# Antibody Fv variants against a GNAT family N-acetyltransferase

Target, a GNAT family N-acetyltransferase from Bacillota: MVTISFKADENRSIALDENIEIGECTYQVSDGIWVINHTFVEPEYGGQGIAKQLVDNIIWQAREANTKVSATCSYAINLFNKTDDYNDVLIDD

Starting Fv, numbered sequentially along each chain: VH: QVQLVQSGAEVKKPGASVKVSCKGSGYTPTEYYMHWVRQAPGQRLEWIGEIDSDGSDAKYNQKFKGRVTLTVDISASTAYMELSSLRSEDTAVYYCARLDSDDKDFIWGQGTLVTVSS VL: DVVMTQSPLSLPVTPGEPASISCRSSQSFVGEWALASFNWYLQKPGQSPQLLIYGASNRASGVPDRFSGSGSGTDFTLKISRVEAEDVGVYYCMQLVKYPDTFGQGTKVEIK

In silico complex, binder last:
Amino acid sequence: MVTISFKADENRSIALDENIEIGECTYQVSDGIWVINHTFVEPEYGGQGIAKQLVDNIIWQAREANTKVSATCSYAINLFNKTDDYNDVLIDD
Amino acid sequence: QVQLVQSGAEVKKPGASVKVSCKGSGYTPTEYYMHWVRQAPGQRLEWIGEIDSDGSDAKYNQKFKGRVTLTVDISASTAYMELSSLRSEDTAVYYCARLDSDDKDFIWGQGTLVTVSS
Amino acid sequence: DVVMTQSPLSLPVTPGEPASISCRSSQSFVGEWALASFNWYLQKPGQSPQLLIYGASNRASGVPDRFSGSGSGTDFTLKISRVEAEDVGVYYCMQLVKYPDTFGQGTKVEIK
């Protein structure tokens, strides 16, 4: 069973199968903004929507922290372009 | 470094279907989207659709109105584009193009010529 | 669909001279687009497209600084400050912000 955890001190969400890390989404903080820059899921765990869950966890944490999110990784950029669901936390240009 | 190798050229009759494969080699530790694009002779590039690397979400250009299906065989590292009810206007070079989360540029397959003629 | 309209469609140039290509979109996404996925590509004969500019104004890795992109709203421009022989081919603008993703008609740049 895959679970999603947030590592605030490491600026990332991680996906765990029991105790084994099988995916991550990372960000860096720039002028108080969380900039998602890397998304990865081990190939054998594909087809389960884990990459989206990793990003969504960072979005949830940003909402709780009352901060804005941007992205440089093309996975997150494409995800954010698909819907309005993230507009409350995405940085205005 | 990821390389994309597509299946060979196809000659089809109108009304038939074609399934183009796009096999990735090399390993990258990132998520990606696989895009499919075609170019008819002397025409602009035309986006067909995209599929998430885990095969969980596909989006299509409505111009094709259910004639196209995108799939991924994760264990074979192979994406597929199937186009049904072929017309002569579907004659084109079909490309797969992978966009990794850490990259700004597509990694393109070599293209697959599909010729539809009666 | 977002329609991308390029001008000119054919651009013969003398080596060493500047070139400019415009791309107009039928929708204004540009506040959100300028930071995301408005791109320029060069397709040389028999090759797949190669990225020149991403996010309207950012040069891709390995792209010479004679290439620059600008624009916002509905109007975008690619400039080549001094055209070289290796720059010939068809240039495309592309948007990846709204489904379906769309390309301009292409601008064929050739040496005259």

All structures and binding effects here are model predictions, and experiments might show something different.

## Step 1

Q: Heavy-chain L99 rests against target S74, and light-chain E32 only grazes target D93. Does heavy-chain L99N + light-chain E32S improve or worsen binding?

A: It improves predicted binding, and both replacements enter the parent sequence. Heavy-chain N99 still meets target S74, while light-chain S32 hydrogen-bonds to target D93. Heavy-chain D103 gains contacts with target C73 and S74, though some hydrogen bonds elsewhere disappear. Removing a negative charge beside an aspartate may help, but neither replacement can be credited alone.

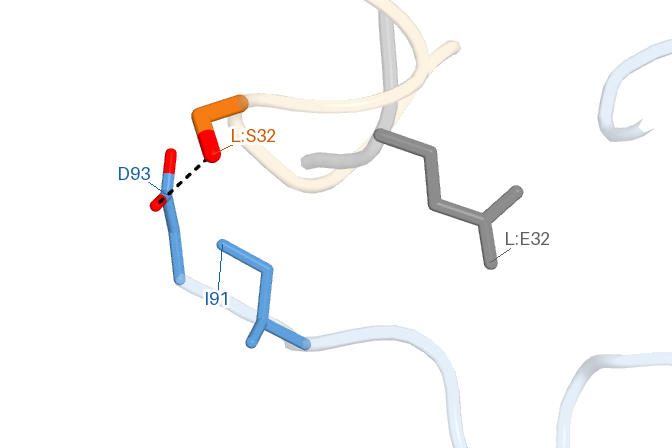
Light-chain E32S near target I91 and D93, with the old binder laid onto the new pose, the old side chain gray, the new one orange and target residues blue. Throughout, dashed lines are the polar contacts of just the one model drawn; some don't hold up in repeat predictions, and the text doesn't count them.

## Step 2

Q: Light-chain W33 lies against target S70, A71, I77, F80 and L90 and hydrogen-bonds to target N81. After W33Q, how well does the Fv bind?

A: Better than before, by prediction, so the parent sequence takes W33Q. Glutamine keeps only the contact with target S70 and a backbone hydrogen bond to target N81. The smaller footprint does not explain the gain; perhaps tryptophan is too bulky to sit comfortably here.

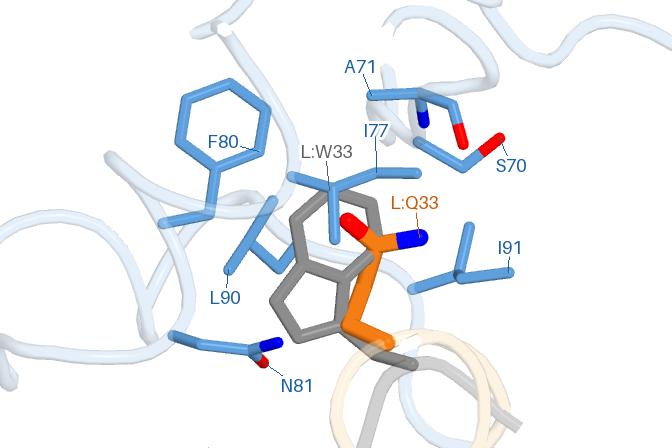
Light-chain W33Q among target S70, A71, I77, F80, N81 and L90.

## Step 3

Q: Light-chain S32 hydrogen-bonds to target D93 through both backbone and side chain. Is S32N favourable or unfavourable for binding?

A: It is predicted to be unfavourable, and serine stays. Asparagine loses those bonds and merely brushes target I91 and D93. The short hydroxyl side chain probably meets the carboxylate at a better distance than the longer amide can.

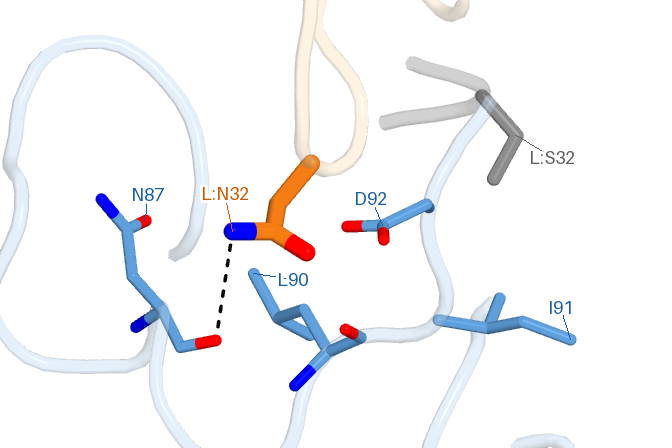
Light-chain S32N near target N87, L90, I91 and D92, with the old binder overlaid on the new pose.

## Step 4

Q: Heavy-chain Y33 leans on target Y75 and N78. Heavy-chain D103 touches target C73 and hydrogen-bonds to the backbone and side chain of target S74. Does Y33L + D103L disrupt association?

A: Yes, modelled association is severely disrupted, and the parent sequence stands. Heavy-chain L33 keeps target N78 but loses Y75. Heavy-chain L103 touches target S74 and I77, but its side chain cannot hydrogen-bond. The lost aromatic contact, the lost polar bonds or both could be responsible.

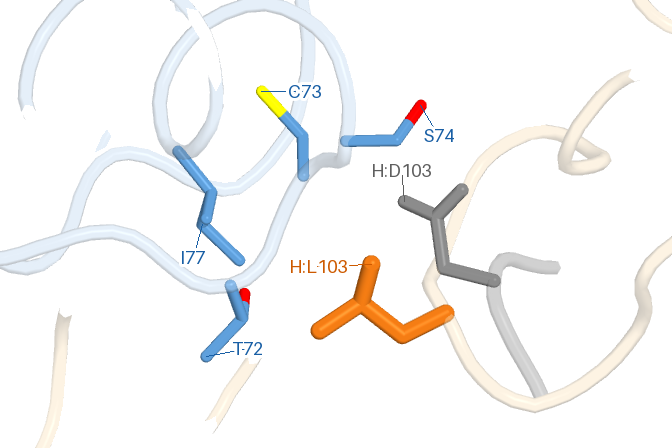
Heavy-chain D103L beside target T72, C73, S74 and I77.

## Step 5

Q: Heavy-chain P29 sits on target F40, while light-chain Q33 touches target S70 and bonds through its backbone to target N81. Is heavy-chain P29Y + light-chain Q33L an upgrade over the parent sequence?

A: Yes, it is a predicted upgrade, and both replacements carry forward. Light-chain L33 keeps the backbone bond and nestles among target A71, I77, F80 and L90, a hydrophobic patch that plausibly suits leucine. Heavy-chain Y29 stays on target F40 and adds a backbone hydrogen bond to target H38. Heavy-chain Y27 also picks up target E42 and P43, while light-chain S37 loses its bond to target N81. Either replacement could account for the improvement.

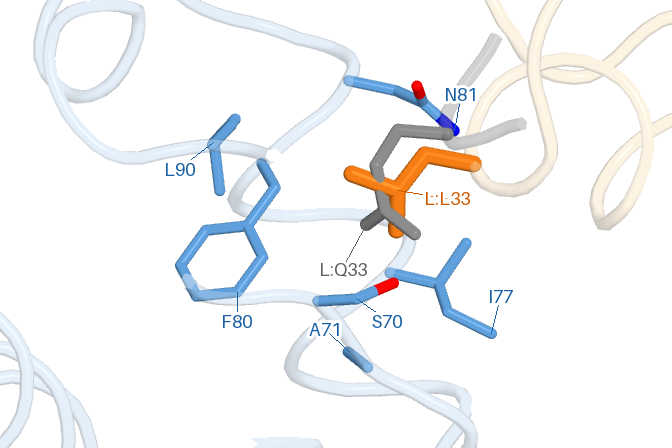
Light-chain Q33L among target S70, A71, I77, F80, N81 and L90.

## Step 6

Q: Heavy-chain D54 lies along target G46 and G47, bonding backbone to backbone with the latter. Light-chain L96 scarcely reaches target N78 and K82. Should heavy-chain D54Q + light-chain L96E go into an affinity-maturation round?

A: It is optional, as computed binding seems unaffected, and the parent sequence is unchanged. Heavy-chain Q54 keeps the bond to target G47, and light-chain E96 remains peripheral. Heavy-chain D102 gains contacts with target H38 and C73 as heavy-chain D103 loses its bonds to target S74. A backbone bond needs no particular side chain, which may explain the tolerance at heavy-chain position 54.

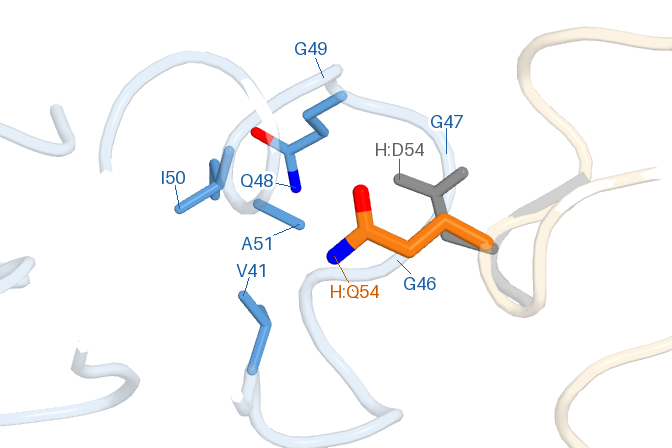
Heavy-chain D54Q beside target V41 and the stretch from G46 to A51.

## Step 7

Q: Light-chain L33 occupies the patch formed by target A71, I77, F80 and L90. Does L33K improve or worsen binding?

A: It greatly worsens predicted binding, so leucine stays. Lysine hydrogen-bonds to the backbone of target F80 and T83 but keeps only F80 from the patch. Heavy-chain Y27 also loses target F40, E42 and P43. The new bonds apparently cannot repay the cost of putting a charge against a nonpolar surface.

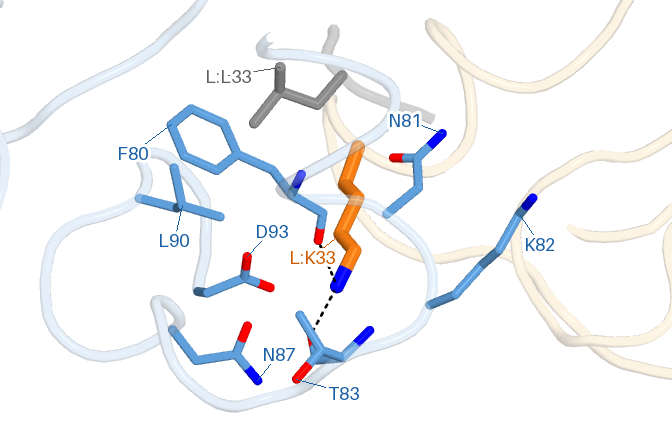
Light-chain L33K near target F80, N81, T83 and L90.

## Step 8

Q: Light-chain A36 touches target I77. After A36L, how well does the Fv bind?

A: It is expected to bind less well, and alanine is retained. Leucine reaches no new partner beyond target I77, although heavy-chain N99 and light-chain S37 gain hydrogen bonds to target S74 and N81, respectively. These contacts do not explain the decline; there may be room for only a small side chain.

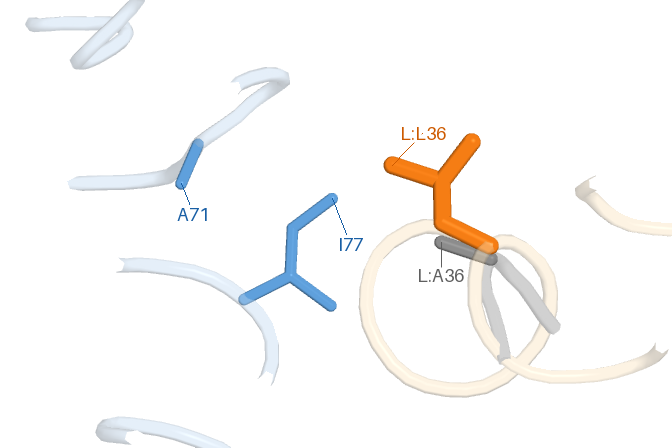
Light-chain A36L beside target A71 and I77.

## Step 9

Q: Heavy-chain Y29 contacts target F40 and bonds through its backbone to target H38, while heavy-chain N99 touches target S74. Is Y29S + N99L favourable or unfavourable?

A: Neither; it looks neutral in the model, and the parent sequence stands. Heavy-chain S29 makes no lasting contact, and heavy-chain L99 still meets target S74. Heavy-chain Y27 loses its contacts, but heavy-chain T30, D52 and D54 gain ones with target P43, Y75 and Q48, respectively. Neither replaced side chain seems essential, though opposing effects could be cancelling.

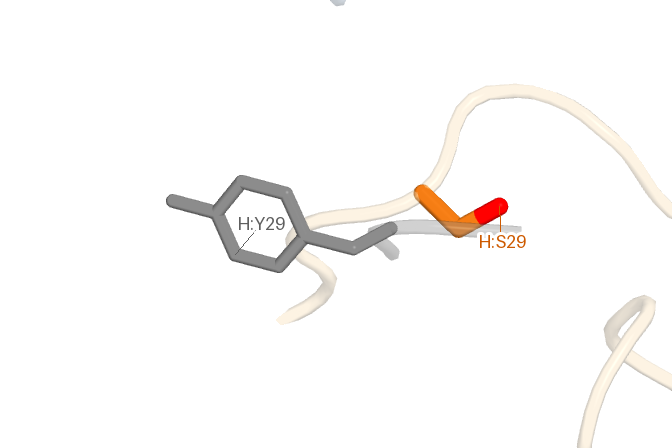
Heavy-chain Y29S, with the old binder overlaid on the new pose and no target residue close enough to draw.

## Step 10

Q: Light-chain V97 rests on target N81, and light-chain K98 skims target K82. Does V97D + K98F disrupt association?

A: Yes, predicted association suffers badly, and neither replacement is kept. The model cannot place this Fv reliably on the target, so its contacts are unknown. Introducing a charge where valine fits against the target may be costly, but the phenylalanine could also be to blame.

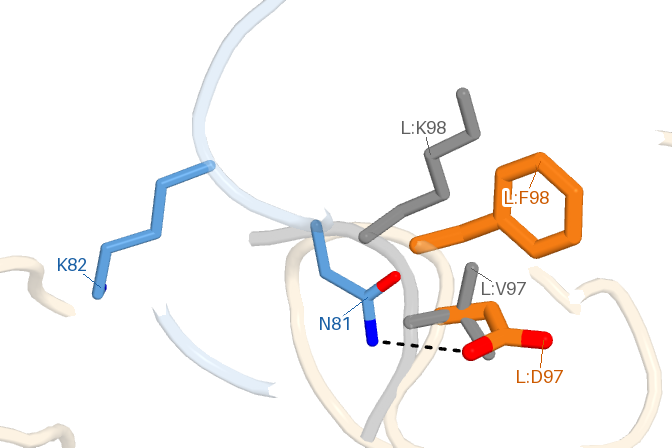
Light-chain V97D + K98F with target N81 and K82.

## Step 11

Q: Heavy-chain T28 has only glancing contact with target F40, while light-chain L33 covers target A71, I77, F80 and L90. Is heavy-chain T28Y + light-chain L33S an upgrade?

A: No, it is a large predicted downgrade, and the parent sequence stays. Heavy-chain Y28 is just as marginal, and heavy-chain Y27 loses its contacts. Light-chain S33 only brushes target I77 and N81, without the backbone bond. Serine is probably too small and polar to cover the patch, although its effect is not isolated.

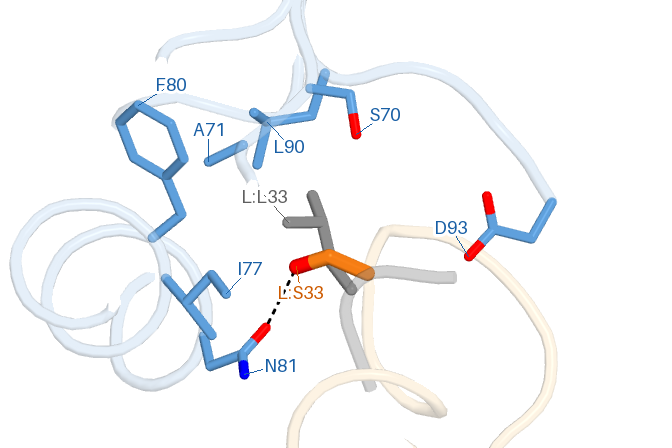
Light-chain L33S among target A71, I77, F80, N81 and L90.

## Step 12

Q: Heavy-chain Y32 just reaches target Y75, and heavy-chain N99 lies against target S74. Should Y32F + N99K go into an affinity-maturation round?

A: No; it seems to undermine modelled binding and is left out. Heavy-chain F32 has no persistent contact, while heavy-chain K99 still touches target S74. Heavy-chain S101, D102 and K104 gain hydrogen bonds, but heavy-chain Y27 disengages. The missing hydroxyl or the long, charged lysine may shift the loops, though the contacts give no clear cause.

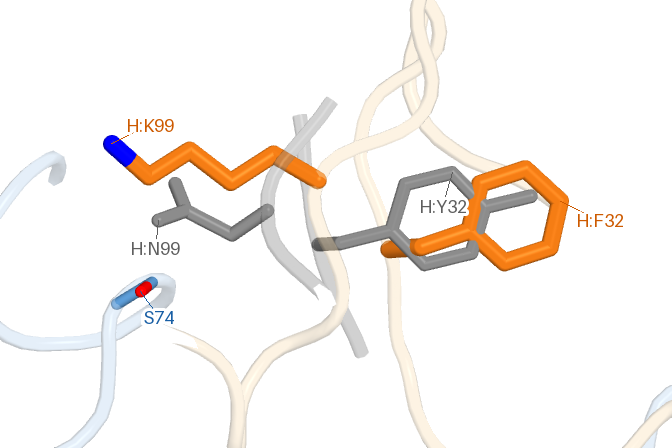
Heavy-chain Y32F + N99K with target S74.

## Step 13

Q: Light-chain L33 presents a branched aliphatic side chain to target A71, I77, F80 and L90. Does L33F improve or worsen binding?

A: It sharply worsens predicted binding, and leucine remains. Phenylalanine touches the same patch plus target S70 and D92, and light-chain S32 gains bonds to target D92. However, heavy-chain E50 loses its salt bridge with target K82, and heavy-chain D103 loses its hydrogen bonds to target S74. The ring may fit only by displacing other parts of the interface, consistent with the idea that tryptophan is too bulky here.

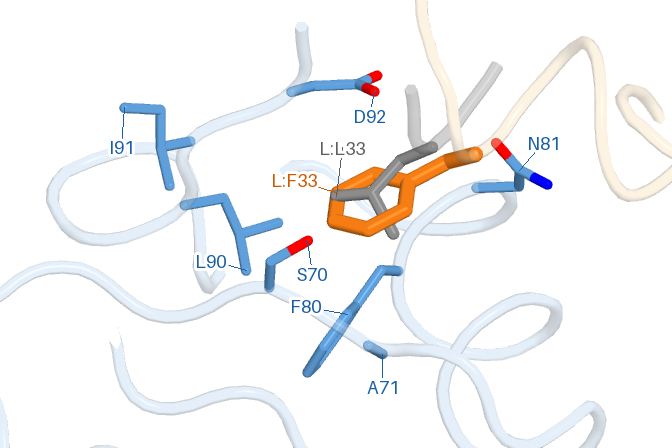
Light-chain L33F among target S70, A71, F80, N81, L90 and D92.

## Step 14

Q: Light-chain S37 makes faint contact with target I77 and N81. After S37H, how well does the Fv bind?

A: Far less well, according to the prediction, so serine is kept. Histidine presses on target I77 and N78, and heavy-chain N99 gains a bond to target S74, but heavy-chain Y27 loses target F40, E42 and P43. A ring wedged against this target helix may tilt the Fv away from its other contacts.

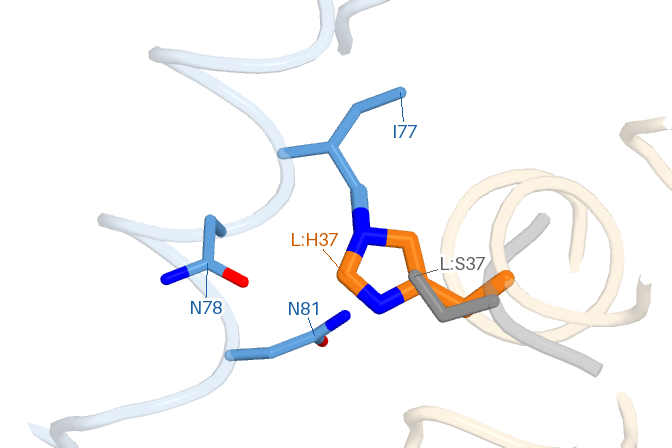
Light-chain S37H beside target I77, N78 and N81.

## Step 15

Q: Light-chain A34 hardly reaches target N81. Is A34N favourable or unfavourable?

A: Neither; computed binding is about the same, and the parent sequence keeps alanine. Light-chain N34 and S37 both gain hydrogen bonds to target N81. These may simply substitute for bonds to water, giving little net benefit.

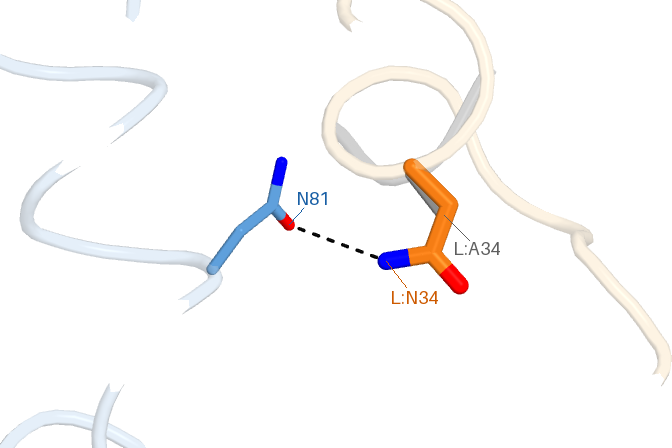
Light-chain A34N beside target N81.

## Step 16

Q: Light-chain L33 combines contact with target A71, I77, F80 and L90 with a backbone bond to target N81. Does L33R disrupt association?

A: Yes, the predicted disruption is large, and the replacement is dropped. Arginine keeps the bond to target N81, touches target N81 and L90, and hydrogen-bonds to the backbone of target I91. It leaves the rest of the patch uncovered, suggesting that a long, charged side chain is again a poor match.

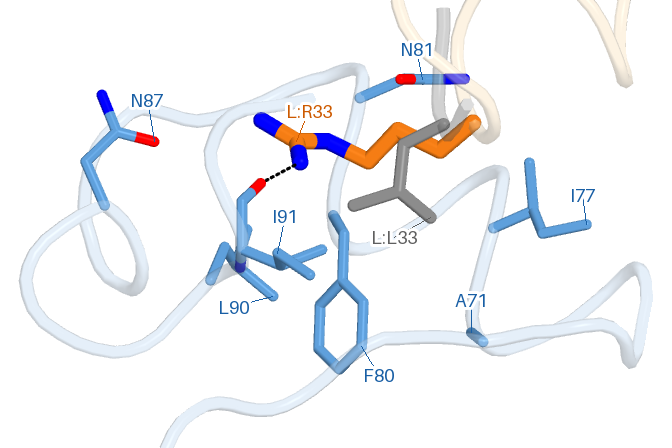
Light-chain L33R among target A71, I77, F80, N81, L90 and I91.

## What the predictions favour

The best design in the series is the one from step 5, which is predicted to bind far better than the start and has a confidently modelled interface. It differs from the start by heavy-chain P29Y + L99N and light-chain E32S + W33L.

Final Fv: VH: QVQLVQSGAEVKKPGASVKVSCKGSGYTYTEYYMHWVRQAPGQRLEWIGEIDSDGSDAKYNQKFKGRVTLTVDISASTAYMELSSLRSEDTAVYYCARNDSDDKDFIWGQGTLVTVSS VL: DVVMTQSPLSLPVTPGEPASISCRSSQSFVGSLALASFNWYLQKPGQSPQLLIYGASNRASGVPDRFSGSGSGTDFTLKISRVEAEDVGVYYCMQLVKYPDTFGQGTKVEIK

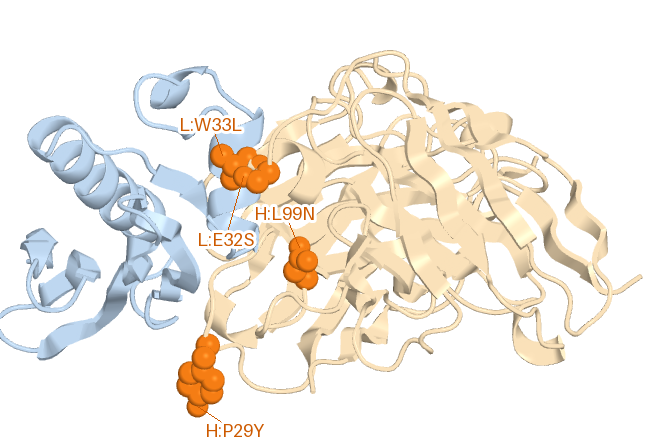
The whole final complex, with the target pale blue, the binder pale orange and side chains that differ from the start shown as orange spheres.

The predictions favour a medium-sized aliphatic side chain at light-chain position 33, facing target A71, I77, F80 and L90. Leucine fares far better than phenylalanine, lysine or arginine, although its comparisons with glutamine and serine involve a second replacement. Next door, light-chain position 32 favours serine, which can hydrogen-bond to target D93. Light-chain positions 36 and 37, close to target I77, do better when small.

On the heavy chain, the predictions favour keeping aromatic Y33 against target Y75 and N78, together with D103 bonded to target S74. The same holds for light-chain V97 and K98 near target N81 and K82, though both conclusions rest on paired replacements. The salt bridge from heavy-chain E50 to target K82 and the contacts of heavy-chain Y27 also support the modelled interface, but neither position is varied directly. Heavy-chain positions 29, 54 and 99 and light-chain positions 34 and 96 each tolerate at least one alternative.

The changes to avoid, by these predictions, are charge or aromatic bulk on the hydrophobic patch and larger side chains against the helix around target I77. Extra contacts alone are a poor guide, since a side chain that touches more of the target can cost interactions elsewhere.